The starting design is a 122-residue nanobody (VHH) directed at a DD-transpeptidase from Caudoviricetes. All structures and all effects of sequence changes are inferred by computation, not measured.

Target sequence: MDLLSIERIKTAHPSIRAKLLKDYTDANNKLGKGARLRLAYVYRSPQEQDLLYNRRPKITNAKGWQSIHNYGFAFDIVLLYDNDGNGTFEEASYSQIKDFDKDGLADWKEVTDLLKSRGWECGADWKKFKDAPHFQIPNAKNWREYKALIDAGKTITDNGIIYPKI

Starting nanobody: QVQLVESGGGLVQAGGSLRLSCAASGLTIDPYDLGWFRQAPGKEREFVAAISFLGGTDYADSVKGRFTISRDNSKNTQYLQMNSLKPEDTAVYYCAALPSPLVGVEGRKQYWGQGTQVTVSS

Here is the predicted structure of the unmutated complex.
């Protein structure tokens, strides 16, 4: 298990943390030894989102508050590989075709199929602005609805992070 | 050639403090997430702290409230401030440059420093 990912799951919206931990663990267990699932991002603050929006080359069209990550309802994945067997997991990959365990099924597909089977919406399936590493809750509201809850003071605060109360 | 060099390790009494530095050369740290890991004898390398390229931080439960990670991109350096040290914190500490969305696609690497020893005496 990737300990950094376990800590990042704690930044997810409180309502989804237990499910995300369970599904992360199950997805990571699909990878055999020598491969590891990392959550590259879970929660991202609106201020961090603005910084990301302004970076070049462009990564996102979402300004602060305009990403589901800003409400703790999304996470991004990456696969790590320990190619030399020394436990350092020195390679990070977004390859959708790599098959480290040689089972005839790409590692990325093994993970993403499991996550989708658990109801997570995958950005690779979007018709516009595909985002293959991205996952989020199914039927997420438009960000304006979550922002409206926060503006109305309908919030949960945990470890200094403000979430919409749903 | 990418090189990460830790400094600031040493021997300290329990309850004491140390500040580790990790200077990078051969890469610019700005687009990387950065982290610290540690390894005690006979154990796997474990996560200590990370700071994203956007400034968000993550900490292992065992160090929360005692350790603070920071970065100074203008000096191409990251830091780990370690307070209230315990004998259990004794390990070799490694800094790392971690994958982020800004750092290429195929064949991305985590880069590791050579390690610096931290020894906390009781």

Numbering is sequential along each chain, not by an antibody scheme. The nanobody's framework Phe47 and CDR2 Ala50 and Asp58 rest on the helix near the target's N-terminus, while CDR2 Phe53 and Leu54 cover the helix bearing target Glu48, Leu51 and Leu52. In CDR1, Asp30 and Asp33 form salt bridges with target Arg55 and Arg8, respectively. CDR3 stretches from target Tyr41 and Ile59 to Glu90 and Ala92, and framework Trp112 lies against target Thr88. Each mutant is made from the running best, initially this design, and compared with it.

F53L replaces the CDR2 phenylalanine that lies against target Leu52 and Arg55. The variant is predicted to bind the target less well. No reliable pose emerges, so its contacts are unknown. Leucine keeps the hydrophobic character but may lack the broad, flat face that suits an arginine neighbour.

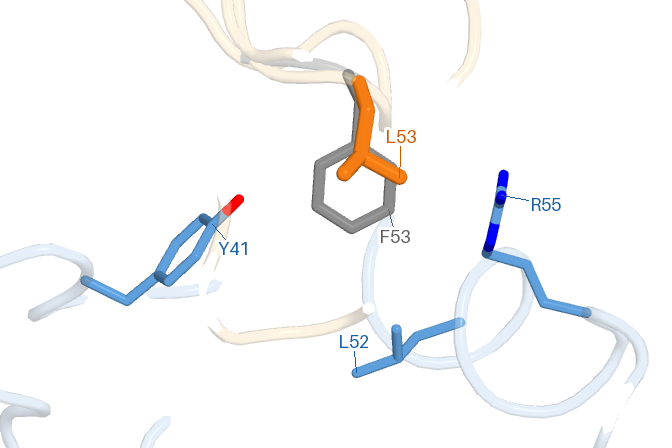
F53L near target Tyr41, Leu52 and Arg55, with the old side chain gray, the new one orange and target residues blue. Throughout, dashed lines are the polar contacts of just the one model drawn; the discussion ignores those that don't recur across predictions.

A50Y enlarges a small CDR2 residue in contact with target Leu4. As far as predicted binding goes, the substitution is detrimental. The complex cannot be placed with confidence, possibly because a ring does not fit where a methyl group meets the helix.

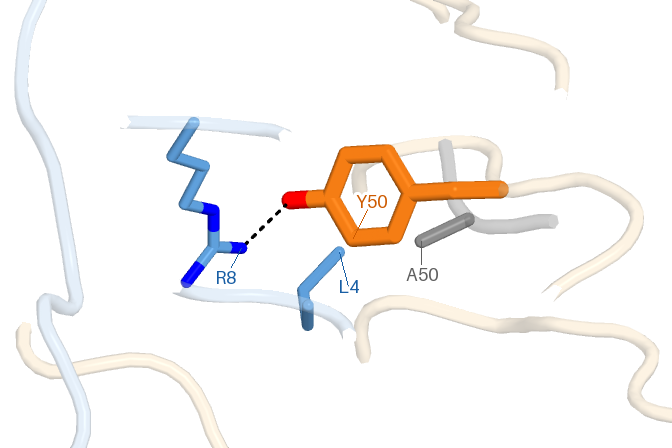
A50Y with target Leu4 and Arg8.

The next mutant combines F53Y, at the contact with target Leu52 and Arg55, with R108H in CDR3, where arginine makes a backbone-to-backbone hydrogen bond with target Ala92. Predicted binding is worse than that of the running best. The pose is uncertain, and the loss cannot be assigned to either the added hydroxyl or the histidine.

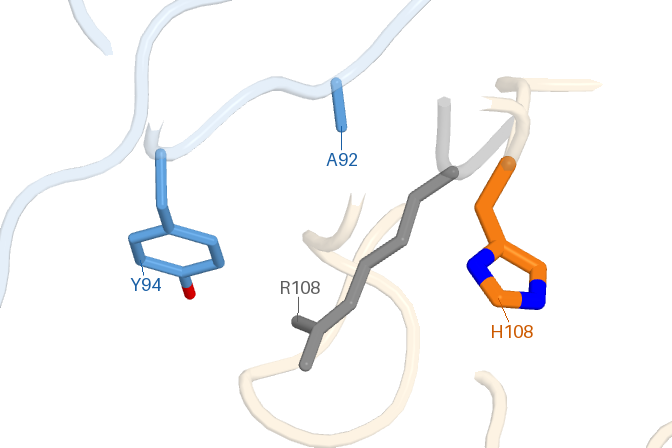
R108H with target Ala92 and Tyr94.

P31F and L102R alter a CDR1 proline that only grazes target Arg55 and a CDR3 leucine that rests on target Arg55 and Ile59. In the prediction, this variant seems to bind less strongly than the running best. It has no dependable pose. Placing a positive charge beside target Arg55 could be unfavorable, but so could exchanging a rigid proline for a bulky ring.

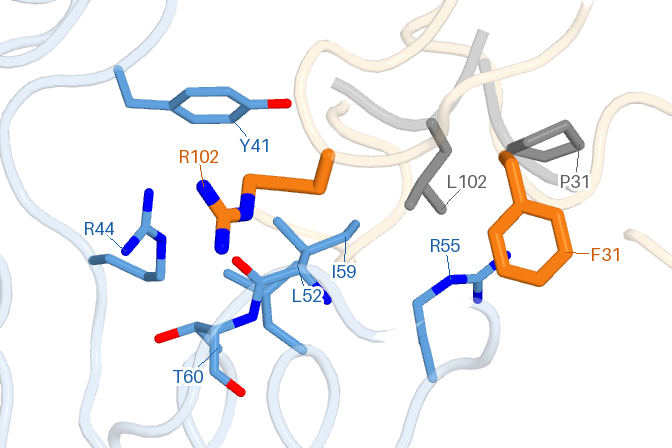
L102R and P31F laid onto the earlier design's pose, with target residues including Arg55 and Ile59.

D33N removes the charge from the CDR1 aspartate paired with target Arg8. The computed outcome is a loss of binding, with no well-defined arrangement of the complex. Because asparagine is nearly the same size and shape, the result suggests that the negative charge itself matters.

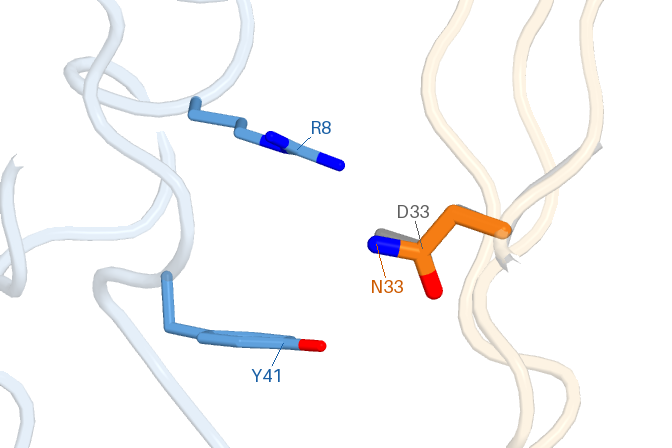
D33N laid onto the earlier design's pose, with target Arg8 and Tyr41.

V105I lengthens a CDR3 side chain that lightly brushes target Ala92 and Tyr94. The mutant is probably indistinguishable from the running best in predicted binding and is not kept. Ile105 makes no persistent contact, and binder Gln110 loses its hydrogen bond to the backbone of target Phe89. The extra carbon apparently finds nothing to fill.

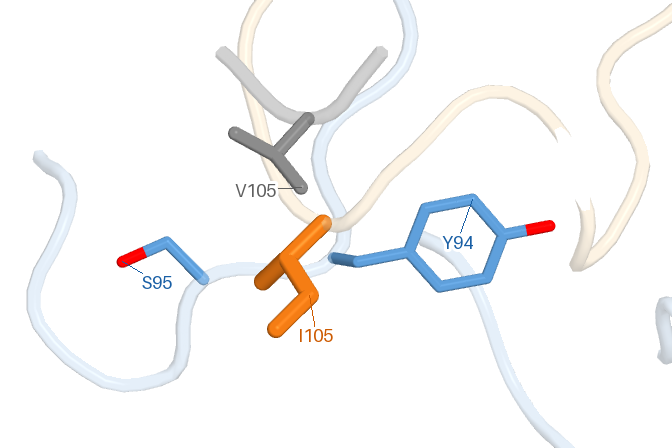
V105I with target Tyr94 and Ser95.

A50V and L102I put β-branched residues at the CDR2 contact with target Leu4 and the CDR3 contact with target Arg55 and Ile59. The variant is expected to bind about equally well and is set aside. Val50 still meets Leu4, while Ile102 touches only Arg55. The salt bridges from binder Asp30 to target Arg55 and binder Asp58 to target Arg8 disappear, which hints that neither is essential.

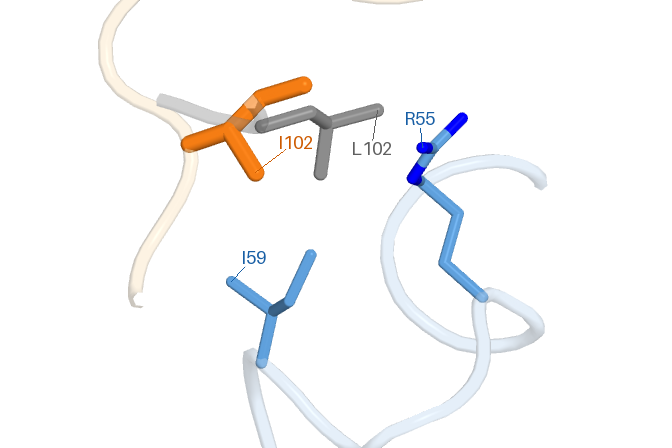
L102I with target Arg55 and Ile59.

R108F places an aromatic ring at the CDR3 position whose backbone bonds to target Ala92. For predicted binding, the substitution is neutral, and the starting design remains the running best. Phe108 preserves the hydrogen bond and adds packing against Ala92. A main-chain interaction can survive a change of side chain, which may explain the tolerance.

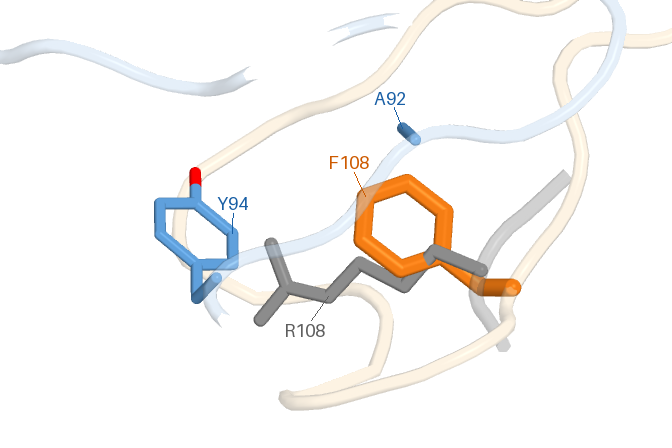
R108F with target Ala92 and Tyr94.

A50R introduces a long, charged side chain where alanine meets target Leu4. Modelled binding falls below that of the running best, and no trustworthy pose is found. Target Arg8 is nearby and could repel it, but limited space would account for both this result and A50Y, as well as the tolerance of valine.

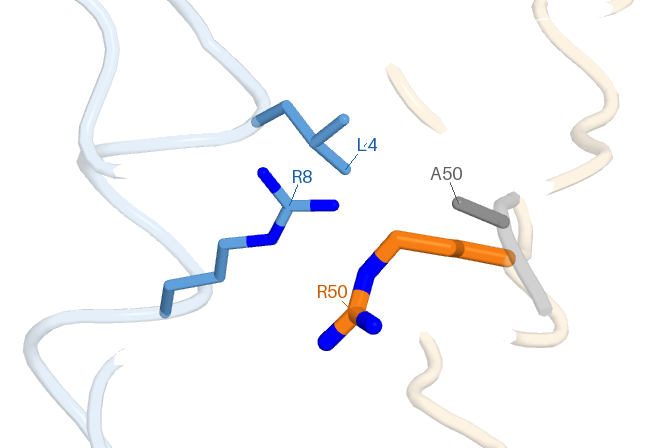
A50R with target Leu4 and Arg8.

G56Y adds a ring to the CDR2 glycine whose backbone donates a hydrogen bond to target Glu48. The variant appears, by prediction, to bind less strongly than the running best. Its placement is unresolved. The loop may need glycine's unusual backbone angles or the close approach that its lack of a side chain allows.

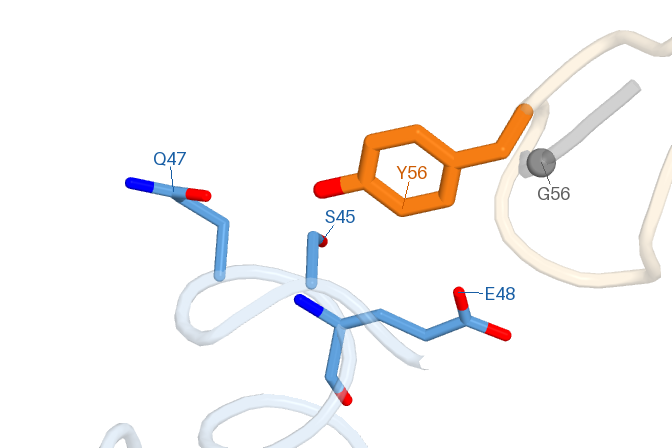
G56Y with target Ser45, Gln47 and Glu48.

P101F replaces the CDR3 proline that sits against target Tyr41. The predicted outcome is a large gain in binding, and this mutant becomes the running best. Phe101 retains the Tyr41 contact, binder Ser52 now packs against and hydrogen bonds to that tyrosine, and binder Leu54 also reaches it. The larger ring plausibly fills space beside Tyr41 and helps CDR2 settle around it.

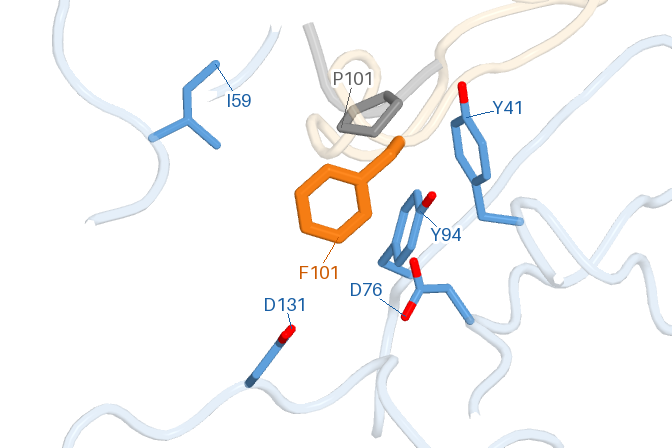
P101F with target Tyr41, Ile59, Asp76, Tyr94 and Asp131.

G104R and R108L change two CDR3 residues, a glycine that skims target Tyr94 and the arginine bonded through its backbone to target Ala92. The pair is predicted to bind more tightly, and both substitutions are carried forward. Arg104 lies along target Tyr94 and Pro133 and forms a salt bridge with target Asp131. Leu108 keeps the backbone bond and packs against Ala92 and Tyr94. Either could contribute, and this mutant does not separate them.

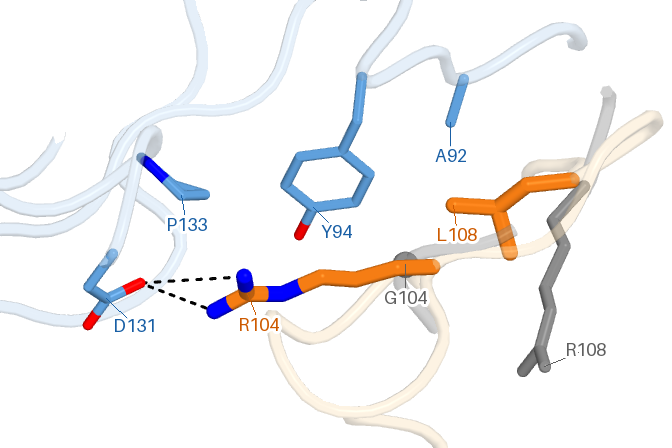
R108L and G104R with target Ala92, Tyr94, Asp131 and Pro133.

D58L makes a hydrophobic residue of the CDR2 aspartate that touches target Leu4 and pairs with target Arg8. The variant is predicted to bind far better and becomes the running best. Leu58 rests against target Glu7 and Arg8. It may suit the aliphatic stems of those side chains while removing a negative charge near Glu7.

The surrounding contacts also shift. Binder Phe37 takes over from Phe47 on target Leu3, and binder Ala50 leaves target Leu4. Binder Ser52 gives up its packing on target Tyr41 and hydrogen bonds to target Glu48, while binder Lys64 bonds to target Asn159.

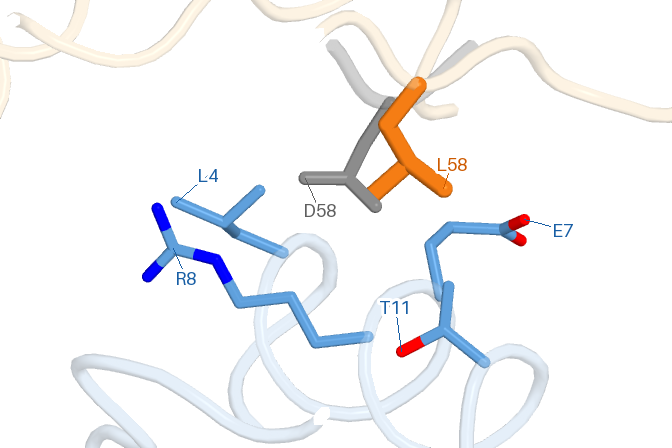
D58L with target Leu4, Glu7, Arg8 and Thr11.

L54F enlarges the CDR2 leucine that covers target Glu48, Leu51 and Leu52. In terms of predicted binding, it is strongly detrimental. Phe54 touches the same residues, but binder Phe101 loses a contact with target Leu52 and the bond from binder Lys64 to target Asn159 breaks. Binder Arg45 and Leu108 gain packing on target Leu3 and Ala92, respectively. The ring may be too bulky and displace its neighbours.

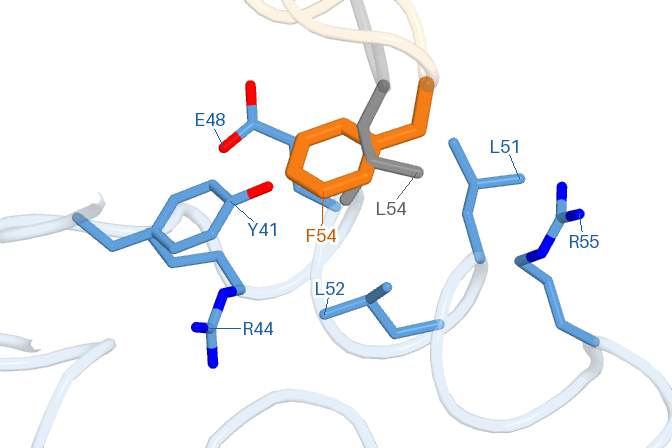
L54F with target residues including Glu48, Leu51 and Leu52.

P99G removes the CDR3 proline ring that rests on target Ala92. Computed binding is worse than that of the running best. Gly99 has no lasting contact, binder Phe101 slips off target Leu52, and binder Gln110 loses a hydrogen bond to the backbone of target Thr88. Proline probably both supplies packing and holds the loop in shape.

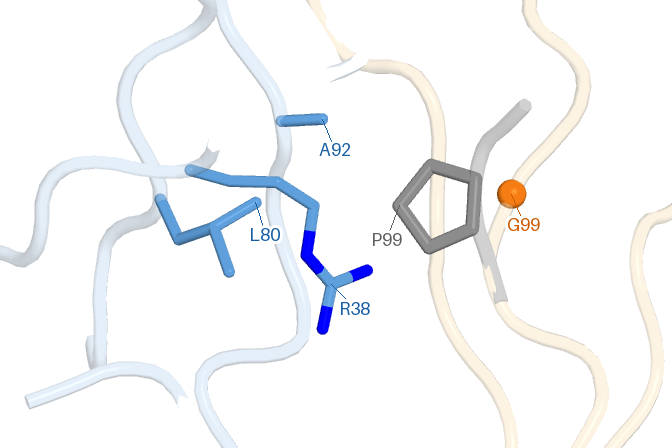
P99G with target Arg38, Leu80 and Ala92.

R104Y exchanges the CDR3 arginine that contacts target Tyr94, Pro133 and Asp131 for an aromatic residue. The prediction indicates that this variant binds less strongly than the running best. Tyr104 maintains the packing on Tyr94 and Pro133 but cannot form the salt bridge to Asp131, suggesting that the charge pair contributes beyond the packing.

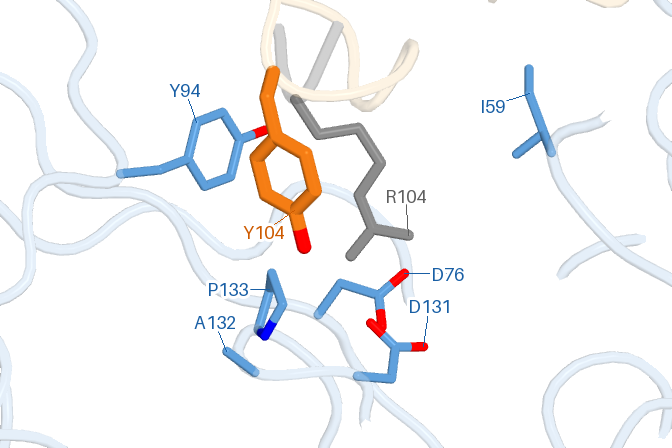
R104Y with target residues including Tyr94, Asp131 and Pro133.

S52I and L54H alter the CDR2 serine bonded to target Glu48 and the leucine covering target Glu48, Leu51 and Leu52. The expected outcome is a large loss of binding. Ile52 touches Glu48 without a hydrogen bond, and His54 reaches only Leu51. Binder Lys64 releases target Asn159, although binder Asp61 regains a salt bridge with target Lys10. Both the missing hydroxyl and the reduced helix coverage are plausible causes.

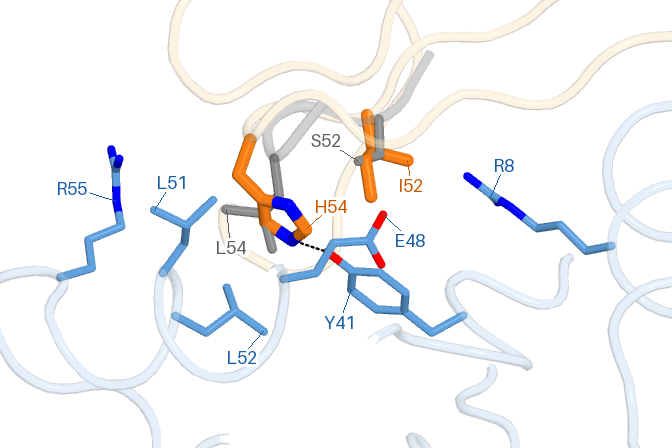
L54H and S52I with target residues including Glu48, Leu51 and Leu52.

L54T puts a smaller, polar residue at the CDR2 contact with target Glu48, Leu51 and Leu52. Its predicted binding is probably indistinguishable from that of the running best, and it is not adopted. Thr54 loses Leu52 but still packs on Glu48 and Leu51, and it hydrogen bonds to target Tyr41 and Glu48. Binder Phe53 and Val105 gain contacts with target Tyr41 and Ile59, respectively, and binder Glu106 pairs with target Arg55. These additions may offset the lost hydrophobic surface.

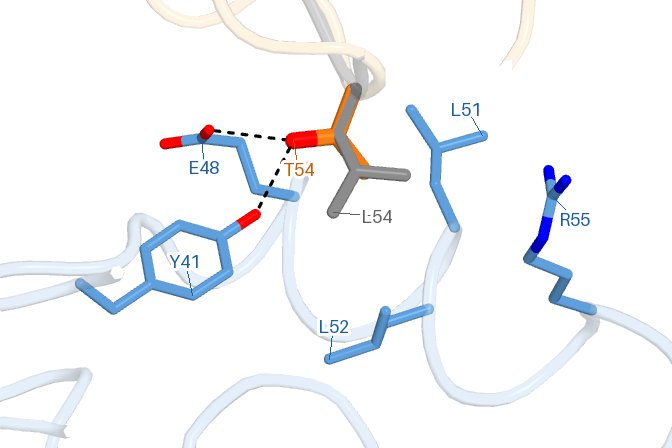
L54T with target Tyr41, Glu48, Leu51, Leu52 and Arg55.

The best design overall carries D58L, P101F, G104R and R108L. It has a confidently modelled interface and is predicted to bind far better than the starting design.

Final nanobody: QVQLVESGGGLVQAGGSLRLSCAASGLTIDPYDLGWFRQAPGKEREFVAAISFLGGTLYADSVKGRFTISRDNSKNTQYLQMNSLKPEDTAVYYCAALPSFLVRVEGLKQYWGQGTQVTVSS

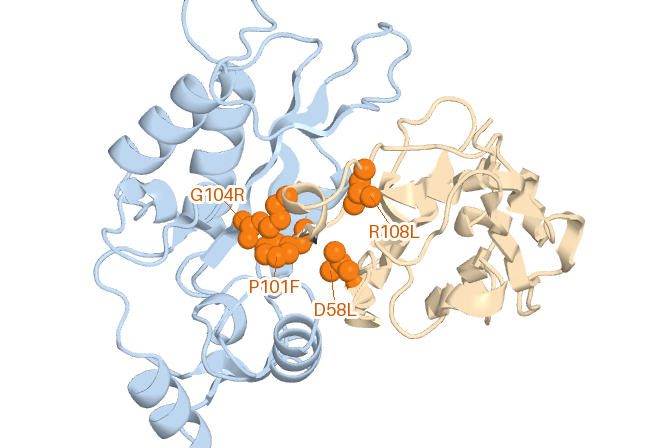
The whole final complex, with the target pale blue, the binder pale orange and side chains that differ from the start as orange spheres.

Against this target, the predictions favor an aromatic ring at binder position 101, where phenylalanine ultimately contacts target Tyr41, Leu52, Ile59 and Asp76, and leucine rather than aspartate at 58, against target Glu7 and Arg8. Charge is favored where it meets a specific partner: binder Asp33 with target Arg8, and binder Arg104 with target Asp131. Binder Phe53 on target Leu52 and Arg55, Pro99 on target Ala92, and Gly56 are best retained. Binder Ser52, Gln110 and Trp112 supply hydrogen bonds in the final model, although none is tested alone.

Position 54 suits a compact, non-aromatic side chain, leucine or threonine, against the target's Glu48 helix, whereas position 108 accepts arginine, phenylalanine or leucine. The predictions disfavor large residues at 50 and 56, a ring at 54, glycine at 99, and loss of the charge at 33 or 104.